The starting design was a 120-residue nanobody, modelled with its three CDR loops lying across the β-sheet of CyaY, an iron-sulfur cluster assembly protein from Burkholderiales.

Target sequence: MTDLEFLNLAELLLRHVEASCDRFNDETDADIDAQRAGGMVTLSFANGSQIVLNQQKPLHEMWLAAKSGGYHFKWQEGAWTDTKGQGEMLQILSREASAQSGLSLAF

Starting nanobody: EVQLAESGGGLVEPGGSLRLSCAASGRTDNIFIMGWGRQAPGKQRELVATINIVGKTKYVDSVKGRFTISRDNAKNTVYLQMNSLKPEDTAVYYCNAKTFDEDYGILDSWGQGTQVTVSS

Predicted starting complex, target first:
Amino acid sequence: MTDLEFLNLAELLLRHVEASCDRFNDETDADIDAQRAGGMVTLSFANGSQIVLNQQKPLHEMWLAAKSGGYHFKWQEGAWTDTKGQGEMLQILSREASAQSGLSLAF
Amino acid sequence: EVQLAESGGGLVEPGGSLRLSCAASGRTDNIFIMGWGRQAPGKQRELVATINIVGKTKYVDSVKGRFTISRDNAKNTVYLQMNSLKPEDTAVYYCNAKTFDEDYGILDSWGQGTQVTVSS
């Protein structure tokens, strides 16, 4: 995987996350503040908690930090897969955001 | 492993001003929010002002228009300018950094605190 291929896939993921938060805010009372800074998106929830998604370009990884812990993902077989086998990135993000919002959210 | 060092506290009269400083050292590349919290006697600590890595600020209502958080990127330092101080602002003020960590996720780091006393 080249740096450009990684950055393109990472950009698609981060845009999808931002769009999903806009949809949740339109359709539910989630009130998620999504803030983009380059290769990082910070999600802030009404209860004062955060989730951080961040590019790790030297590793070609996407990192997710949440109240439950830190997760690393590599692009494998058409998905962002946790390097420790804990599942797919959007599934983990959906679980974490649902826990922090108190709603059922699917990214 | 971020280290936070506060300074600038003291005794001031009502209506006075103070400027708090917080220097961050150690590992600082994983800081995504810095801020100031305060703890008055008999109360829980509350965040009163925050600033993120792009300079967006947030304040609690009780300090809006009186307190200003800012950042000096060259010195890795955040400031809290406190104007029009009131007796209810009396508290220990703590610098805060929110970091993302590979294993533990989101962590809060706090400094040792600096006393602010607003009294005649």
């Amino acid at each position: 995987m080249t740096d450009l291929e990684f950055l393109n896939l990472a950009e698609l993921l981060l845009r999808h996350v931002e769009a999903s938060c806009d949809r949740f805010n339109d359709e539910t009372d989630a009130d998620i503040d999504a803030q983009r800074a380059g290769g990082m998106v910070t999600l802030s929830f009404a209860n004062g908690s955060q989730i951080v998604l961040n590019q790790q370009k030297p590793l070609h990884e996407m990192w997710l930090a949440a109240k439950s812990g830190g997760y690393h993902f590599k692009w494998q077989e058409g998905a962002w897969t946790d390097t420790k086998g804990q599942g797919e990135m959007l599934q983990i993000l959906s679980r974490e955001a649902s826990a922090q919002s108190g709603l059922s959210l699917a990214f | 492993e971020v280290q936070l060092a506060e300074s600038g506290g003291g005794l001031v009269e009502p209506g006075g001003s103070l400027r708090l400083s917080c220097a961050a050292s150690g590992r600082t590349d994983n800081i995504f929010i810095m801020g100031w919290g305060r703890q008055a006697p008999g109360k829980q600590r509350e965040l009163v002002a925050t600033i993120n890595i792009v300079g967006k600020t947030k304040y609690v209502d009780s300090v809006k228009g009186r307190f200003t958080i800012s950042r000096d990127n060259a010195k890795n330092t955040v400031y809290l300018q406190m104007n029009s101080l009131k007796p209810e602002d009396t508290a220990v003020y703590y610098c805060n950094a929110k970091t993302f960590d590979e294993d533990y996720g989101i962590l809060d780091s706090w400094g040792q605190g600096t006393q602010v006393t607003v009294s005649s």

All structures and binding outcomes here were predicted by computer, not measured. Numbering is sequential along each chain, with no antibody scheme.

In CDR1, Phe32 rested on the target's Thr42, Gln50 and Val52. In CDR2, Ile53 covered target Ala37 and Met40, Val54 also met Ala37, and Lys56 and Lys58 formed salt bridges with target Asp33. In CDR3, Lys98 lay against target Gln50, Phe100 against Met40, Val52 and Asn54, and Glu102 against Trp63. The same loop made backbone hydrogen bonds from Asp103 to target Gly70 and from Ile106 to target Ala66. Each design was built on and compared with the best so far, called the template.

I53S+K58N+E102R was predicted to bind far more loosely than the template. The binder had no reliable placement, so only the old contacts offered clues. The replacements removed a hydrophobic partner for target Ala37 and Met40, took a positive charge away from Asp33 and reversed the charge beside Trp63. Any of these could have been responsible.

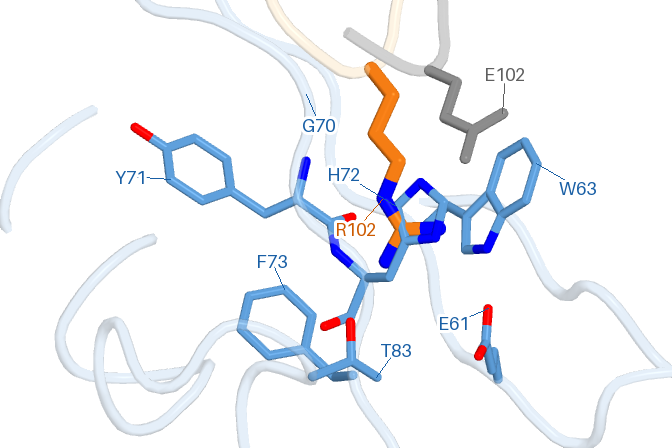
E102R overlaid on the template's pose near target Glu61, Trp63 and His72, with the old side chain gray, the new one orange and target residues blue. Throughout, dashed lines are the polar contacts of just the one model drawn; the description keeps to bonds found in a majority of the models.

After G105F+I106R, the binder showed a large loss in predicted affinity, and its position became uncertain. Gly105 had skimmed target Ala65, Ala66, Gly69 and Gly70, while Ile106 had covered Val52, Ala65 and Ala66. A bulky ring and a long, charged side chain probably made a poor pair for this close, nonpolar surface.

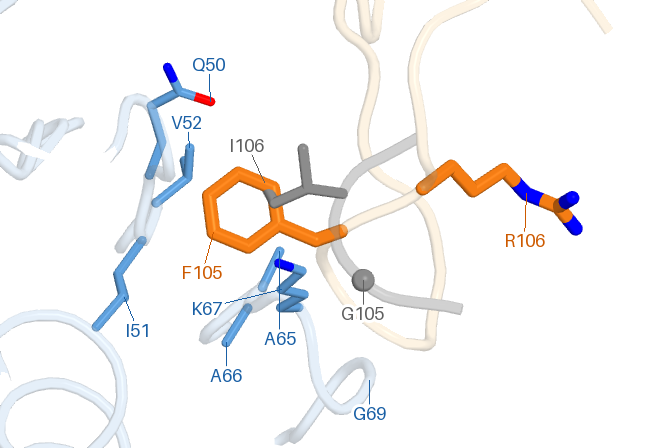
G105F+I106R overlaid on the template's pose, near target Val52, Ala65, Ala66 and Gly69.

Taken as a whole, the F100A+I106V design was expected to bind more tightly, and it became the template. Ala100 kept the contact with target Val52 but gave up Met40 and Asn54. Val106 left target Val52 while retaining Ala65, Ala66 and the backbone hydrogen bond. Smaller side chains may have let CDR3 settle more comfortably on the sheet, though neither replacement was tested separately.

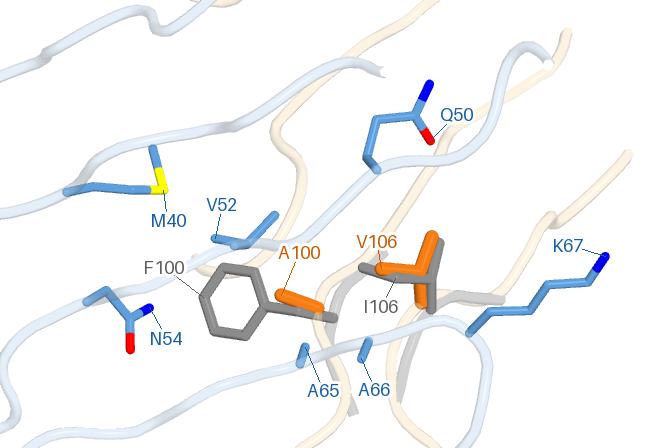
F100A+I106V with target Met40, Val52, Asn54, Ala65 and Ala66.

Next came A100M, which worsened modelled binding. Where alanine had met only target Val52, methionine also reached Asn54, Trp63, Leu64 and Ala65. Wider contact was therefore no guarantee of improvement, perhaps because a long, flexible chain was costly to fit beneath the loop. Ala100 stayed.

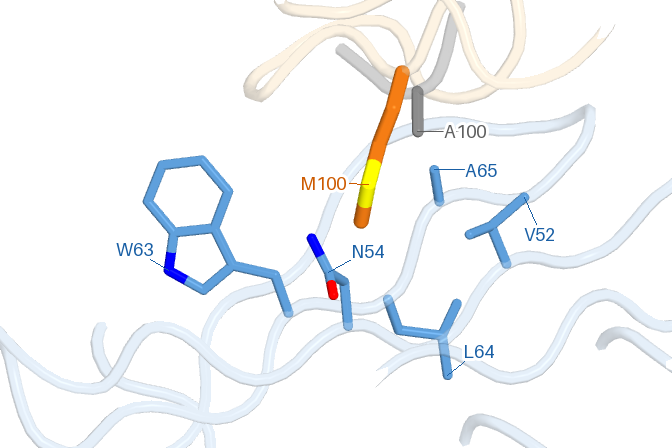
A100M with target Val52, Asn54, Trp63, Leu64 and Ala65.

N52L+K56H+D103L rendered the binder less potent than the template in the prediction. Leu52 settled against target Gln35 and Thr42, where asparagine had only grazed Gln35. His56 also met Gln35, but the salt bridge to target Asp33 was gone. Leu103 preserved the backbone bond to target Gly70. The lost charge pair may have outweighed the new packing, although the three effects could not be separated.

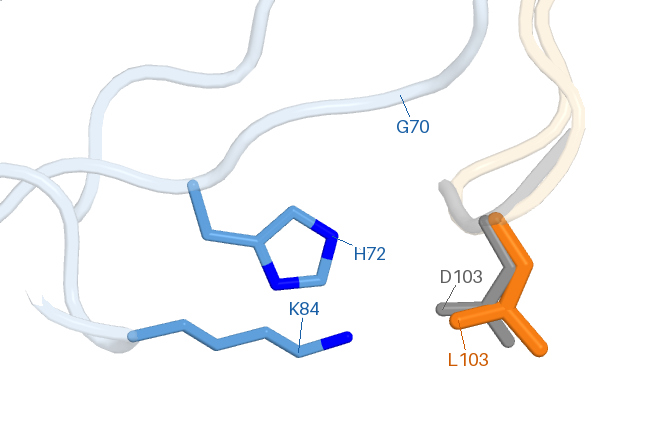
D103L with target Gly70, His72 and Lys84.

E102D+Y104H was computed to be a looser binder than the template. Like the glutamate before it, Asp102 lay on target Trp63 and hydrogen-bonded through its backbone to His72. His104 brushed target Ala66, Gly69 and Gly70 as lightly as tyrosine had. These unchanged contacts did not explain the decline.

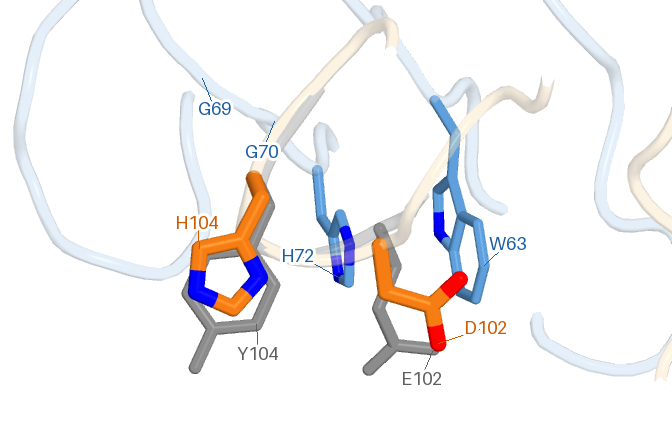
E102D+Y104H with target Trp63, Gly69, Gly70 and His72.

After I53V+Y104T, predicted affinity was about level with the template, which was kept. The shorter Val53 held target Met40 but no longer reached Ala37, and Thr104 remained at the fringe of the interface. Elsewhere, binder Glu102 gained packing against target His72. Neither the contact from position 53 to Ala37 nor a ring at 104 appeared essential.

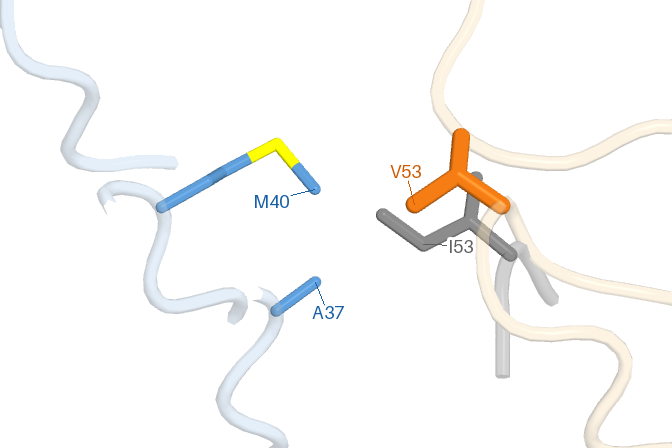
I53V with target Ala37 and Met40.

Taken alone, F32Y was expected to bind far less tightly than the template. Tyrosine kept the packing on target Thr42, Gln50 and Val52 and even added a hydrogen bond to Gln50, so the contacts gave no clear cause. One possibility was that the site fitted phenylalanine closely, and that housing an extra hydroxyl cost more than the bond returned.

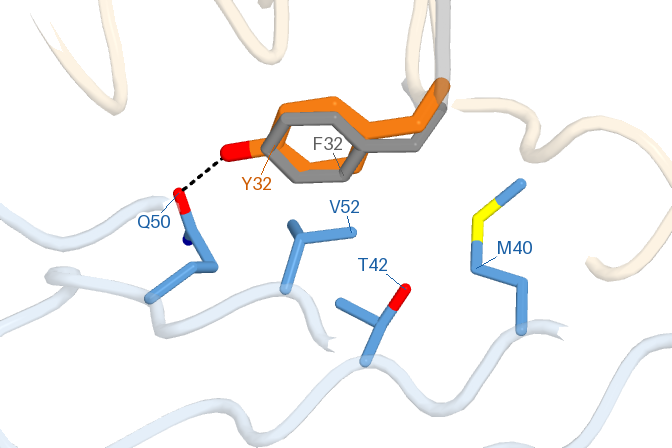
F32Y with target Met40, Thr42, Gln50 and Val52.

Then came F32W+K56L, which greatly worsened predicted binding and left no dependable model of the complex. Tryptophan put a larger ring where Phe32 had met target Thr42, Gln50 and Val52, and leucine could not replace the salt bridge from Lys56 to target Asp33. Crowding, the lost charge or both may have mattered.

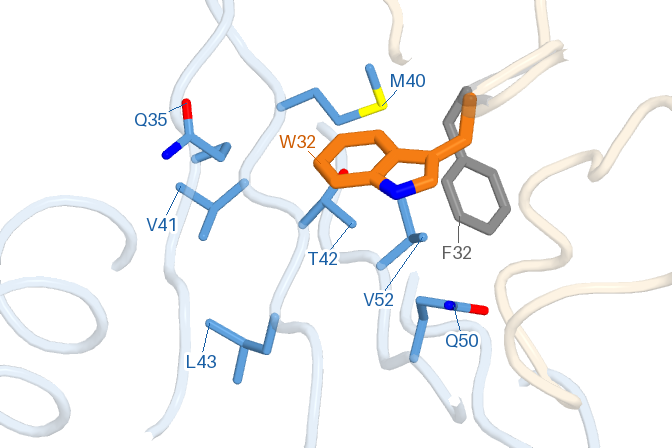
F32W overlaid on the template's pose, among target Gln35, Met40, Thr42, Gln50 and Val52.

F32W+G105A made the binder far less potent in the model, again without a settled placement. Lys56 was intact this time, but a methyl group was added where Gly105 had passed close to the target. Although tryptophan was never tested alone, every enlargement of Phe32 had fared badly, consistent with a snug site.

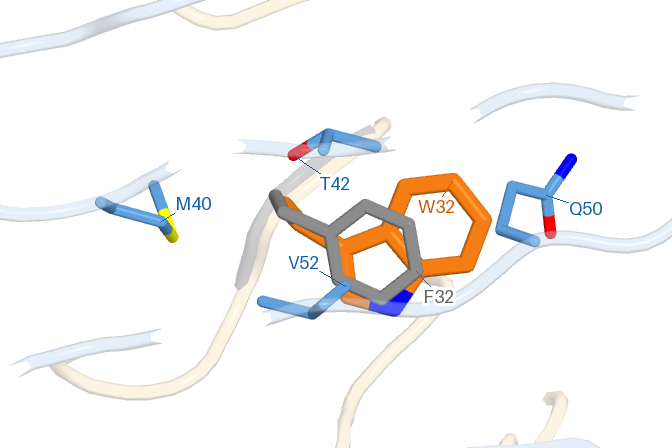
F32W overlaid on the template's pose, beside target Met40, Thr42, Gln50 and Val52.

E102Y was predicted to bind more tightly and was carried forward as the template. Glutamate had packed only against target Trp63, whereas tyrosine spread over Asn54, Trp63, Leu64 and Ala65. Its backbone kept the hydrogen bond to target His72 and gained one with Tyr71. An aromatic ring probably suited this uncharged patch better than a carboxylate. Met100 had reached the same residues without benefit, suggesting that it mattered which binder position covered them.

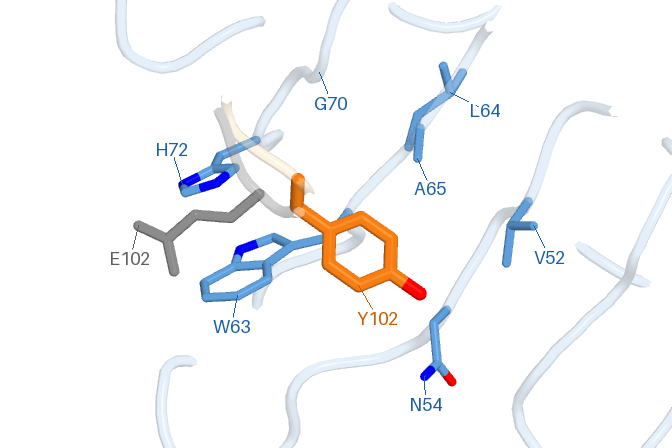
E102Y with target Asn54, Trp63, Leu64, Ala65 and His72.

After N52Q+Y102F+Y104K, the binder showed a steep fall in computed affinity relative to the new template. Gln52 leaned on target Gln35, while its neighbour Ile53 lost both Ala37 and Met40. Phe102 covered the tyrosine's patch plus target Val52, but lacked the backbone bond with Tyr71. Lys104 stayed peripheral. A disturbed CDR2 was thus as plausible a cause as the missing hydroxyl.

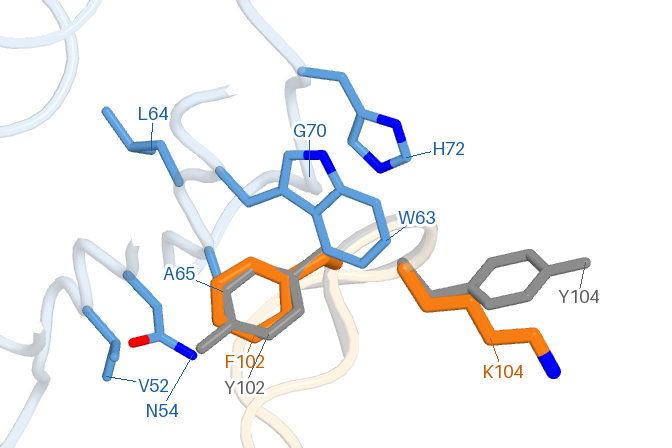
Y102F+Y104K with target Val52, Asn54, Trp63, Gly70 and His72.

The D103T+Y104M design was expected to hold the target less tightly than the template. Thr103 made a backbone hydrogen bond with target Gly70, which Asp103 only brushed in this template, while binder Tyr102 lost its bond with target Tyr71. Met104 made the same glancing contacts as tyrosine. This exchange of backbone bonds suggested a small shift in the loop but did not clearly account for the result.

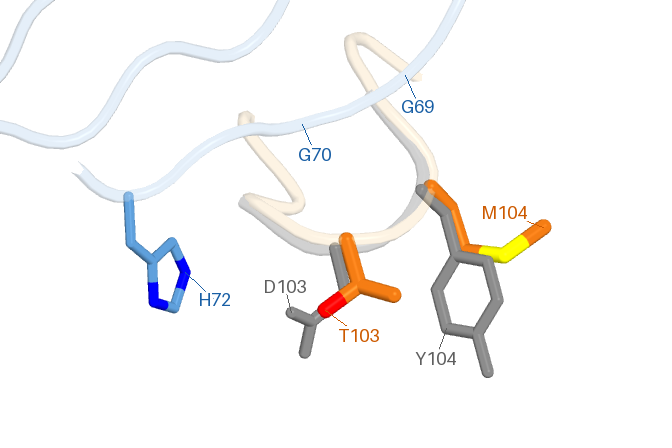
D103T+Y104M with target Gly69, Gly70 and His72.

Next was I53L+T99I+Y104M, which improved predicted binding and became the template. Leu53 kept target Met40 and released Ala37, position 99 had no lasting target contact before or after, and Met104 only skirted Ser68, Gly69 and Gly70. The visible gain lay elsewhere, in a hydrogen bond from binder Tyr102 to target Asn54. The replacements may have acted indirectly through loop shape, and none could be credited individually.

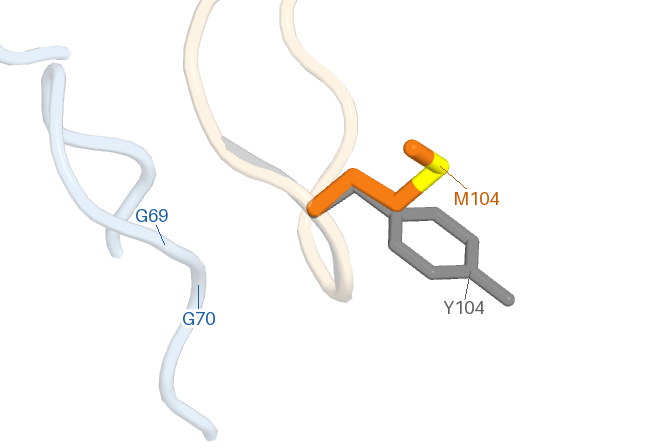
Y104M with target Gly69 and Gly70.

A100P+Y102P+M104E rendered the modelled binder much less potent than the template. Pro100 still met target Val52. Pro102 touched target Trp63 and His72 and made a backbone bond with Tyr71, but abandoned Val52, Asn54, Leu64 and Ala65. Glu104 remained marginal, and Val106 lost its packing on target Ala66. New contacts from Leu53 to target Ala37 and from Asp103 to target Lys84, a salt bridge, did not compensate. Losing the aromatic ring and constraining the loop with two prolines were both plausible costs.

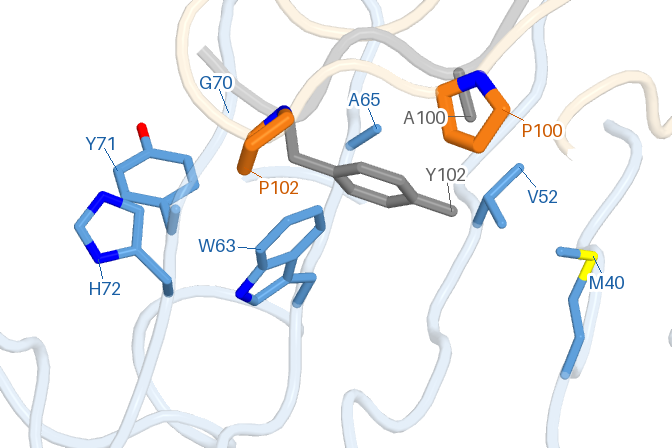
A100P+Y102P with target Val52, Trp63, Tyr71 and His72.

N52D+D101T+V106T was computed to bind far more loosely than the template, with no trustworthy arrangement on the target. Binder Asn52 and Asp101 had made only light contacts, whereas Val106 had sat on target Ala65 and Ala66. Threonine resembles valine in shape but may have been too polar there. The two changes in charge could also have unsettled the loops.

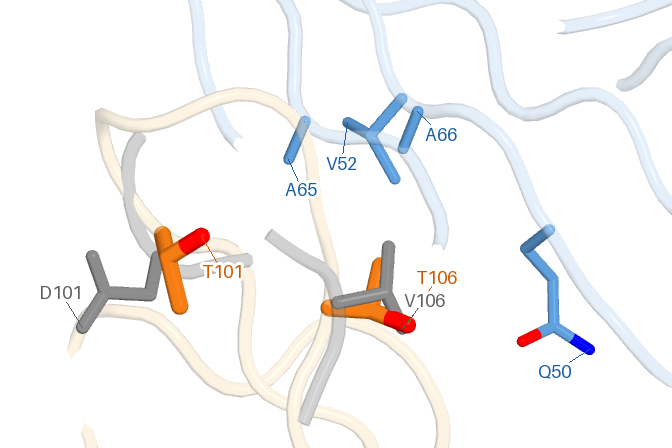
D101T+V106T overlaid on the template's pose, near target Gln50, Val52, Ala65 and Ala66.

After G105W, the binder showed a large loss in expected affinity and could not be placed with confidence. This design isolated the glycine lying beside target Ala65, Ala66, Gly69 and Gly70. Its light contact probably reflected a lack of room, or a backbone shape that favored glycine. Either reading also fitted the designs carrying phenylalanine or alanine there.

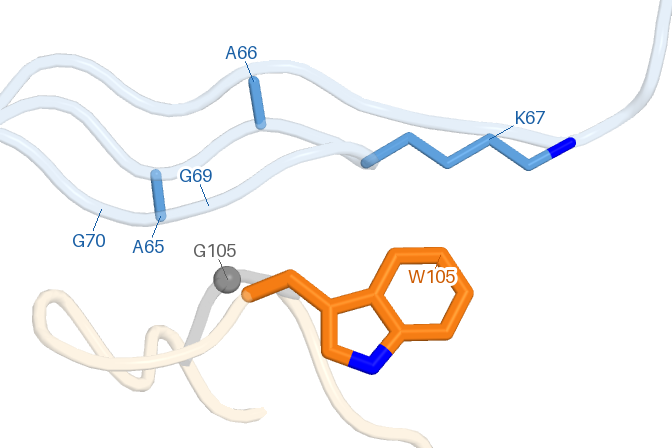
G105W with target Ala65, Ala66, Lys67, Gly69 and Gly70.

On its own, V106Y was predicted to bind much less tightly than the template. Tyrosine kept its packing and backbone bond with target Ala66, but left Ala65 for Ser49, Gln50 and Lys67, hydrogen-bonding to the Gln50 backbone. Binder Asp103 gained a bond to target His72. However, Ala100 lost target Val52, and Tyr102 lost its hydrogen bond to target Asn54. The large ring seemed to win local contacts by displacing the rest of CDR3.

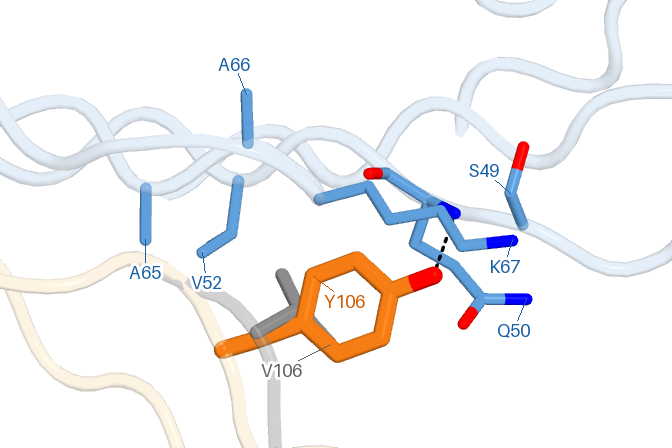
V106Y with target Ser49, Gln50, Ala65, Ala66 and Lys67.

The best design overall carried I53L+T99I+F100A+E102Y+Y104M+I106V. It was predicted to bind far better than the starting nanobody, and its interface was modelled with confidence.

Final sequence: EVQLAESGGGLVEPGGSLRLSCAASGRTDNIFIMGWGRQAPGKQRELVATINLVGKTKYVDSVKGRFTISRDNAKNTVYLQMNSLKPEDTAVYYCNAKIADYDMGVLDSWGQGTQVTVSS

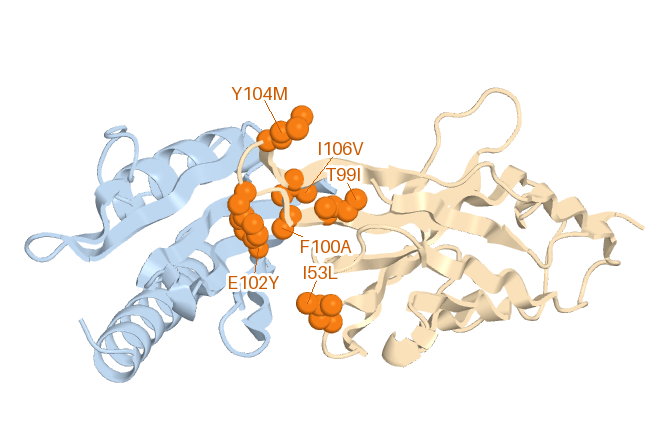
The whole final complex, with the target pale blue, the binder pale orange and side chains that differ from the start as orange spheres.

On this target, the predictions favored a CDR3 lying close to the sheet, with backbone hydrogen bonds to target Ala66, Gly70 and His72. The preferred binder had a small Ala100 over target Val52, glycine at 105, and a compact, nonpolar Val106 on Ala65 and Ala66. Added bulk paid at binder position 102, where tyrosine covered the patch around target Trp63 and bonded to Asn54. Outside CDR3, the favored arrangement kept Phe32 on target Thr42, Gln50 and Val52, an aliphatic residue at 53 on Met40, and lysines at 56 and 58, which finally engaged target Gln35 and Asp33 respectively. Binder Val54 and Lys98 also made contact but were never varied, while position 104 did not need a ring.

The predictions argued against enlarging binder positions 32, 100 and 105 or placing an aromatic ring at 106. With less certainty, because the replacements came in groups, they also disfavored polar side chains at 106, prolines at 100 and 102, and removal of the CDR2 lysines. Extra contacts alone were a poor guide, since several designs gained them while predicted binding fell.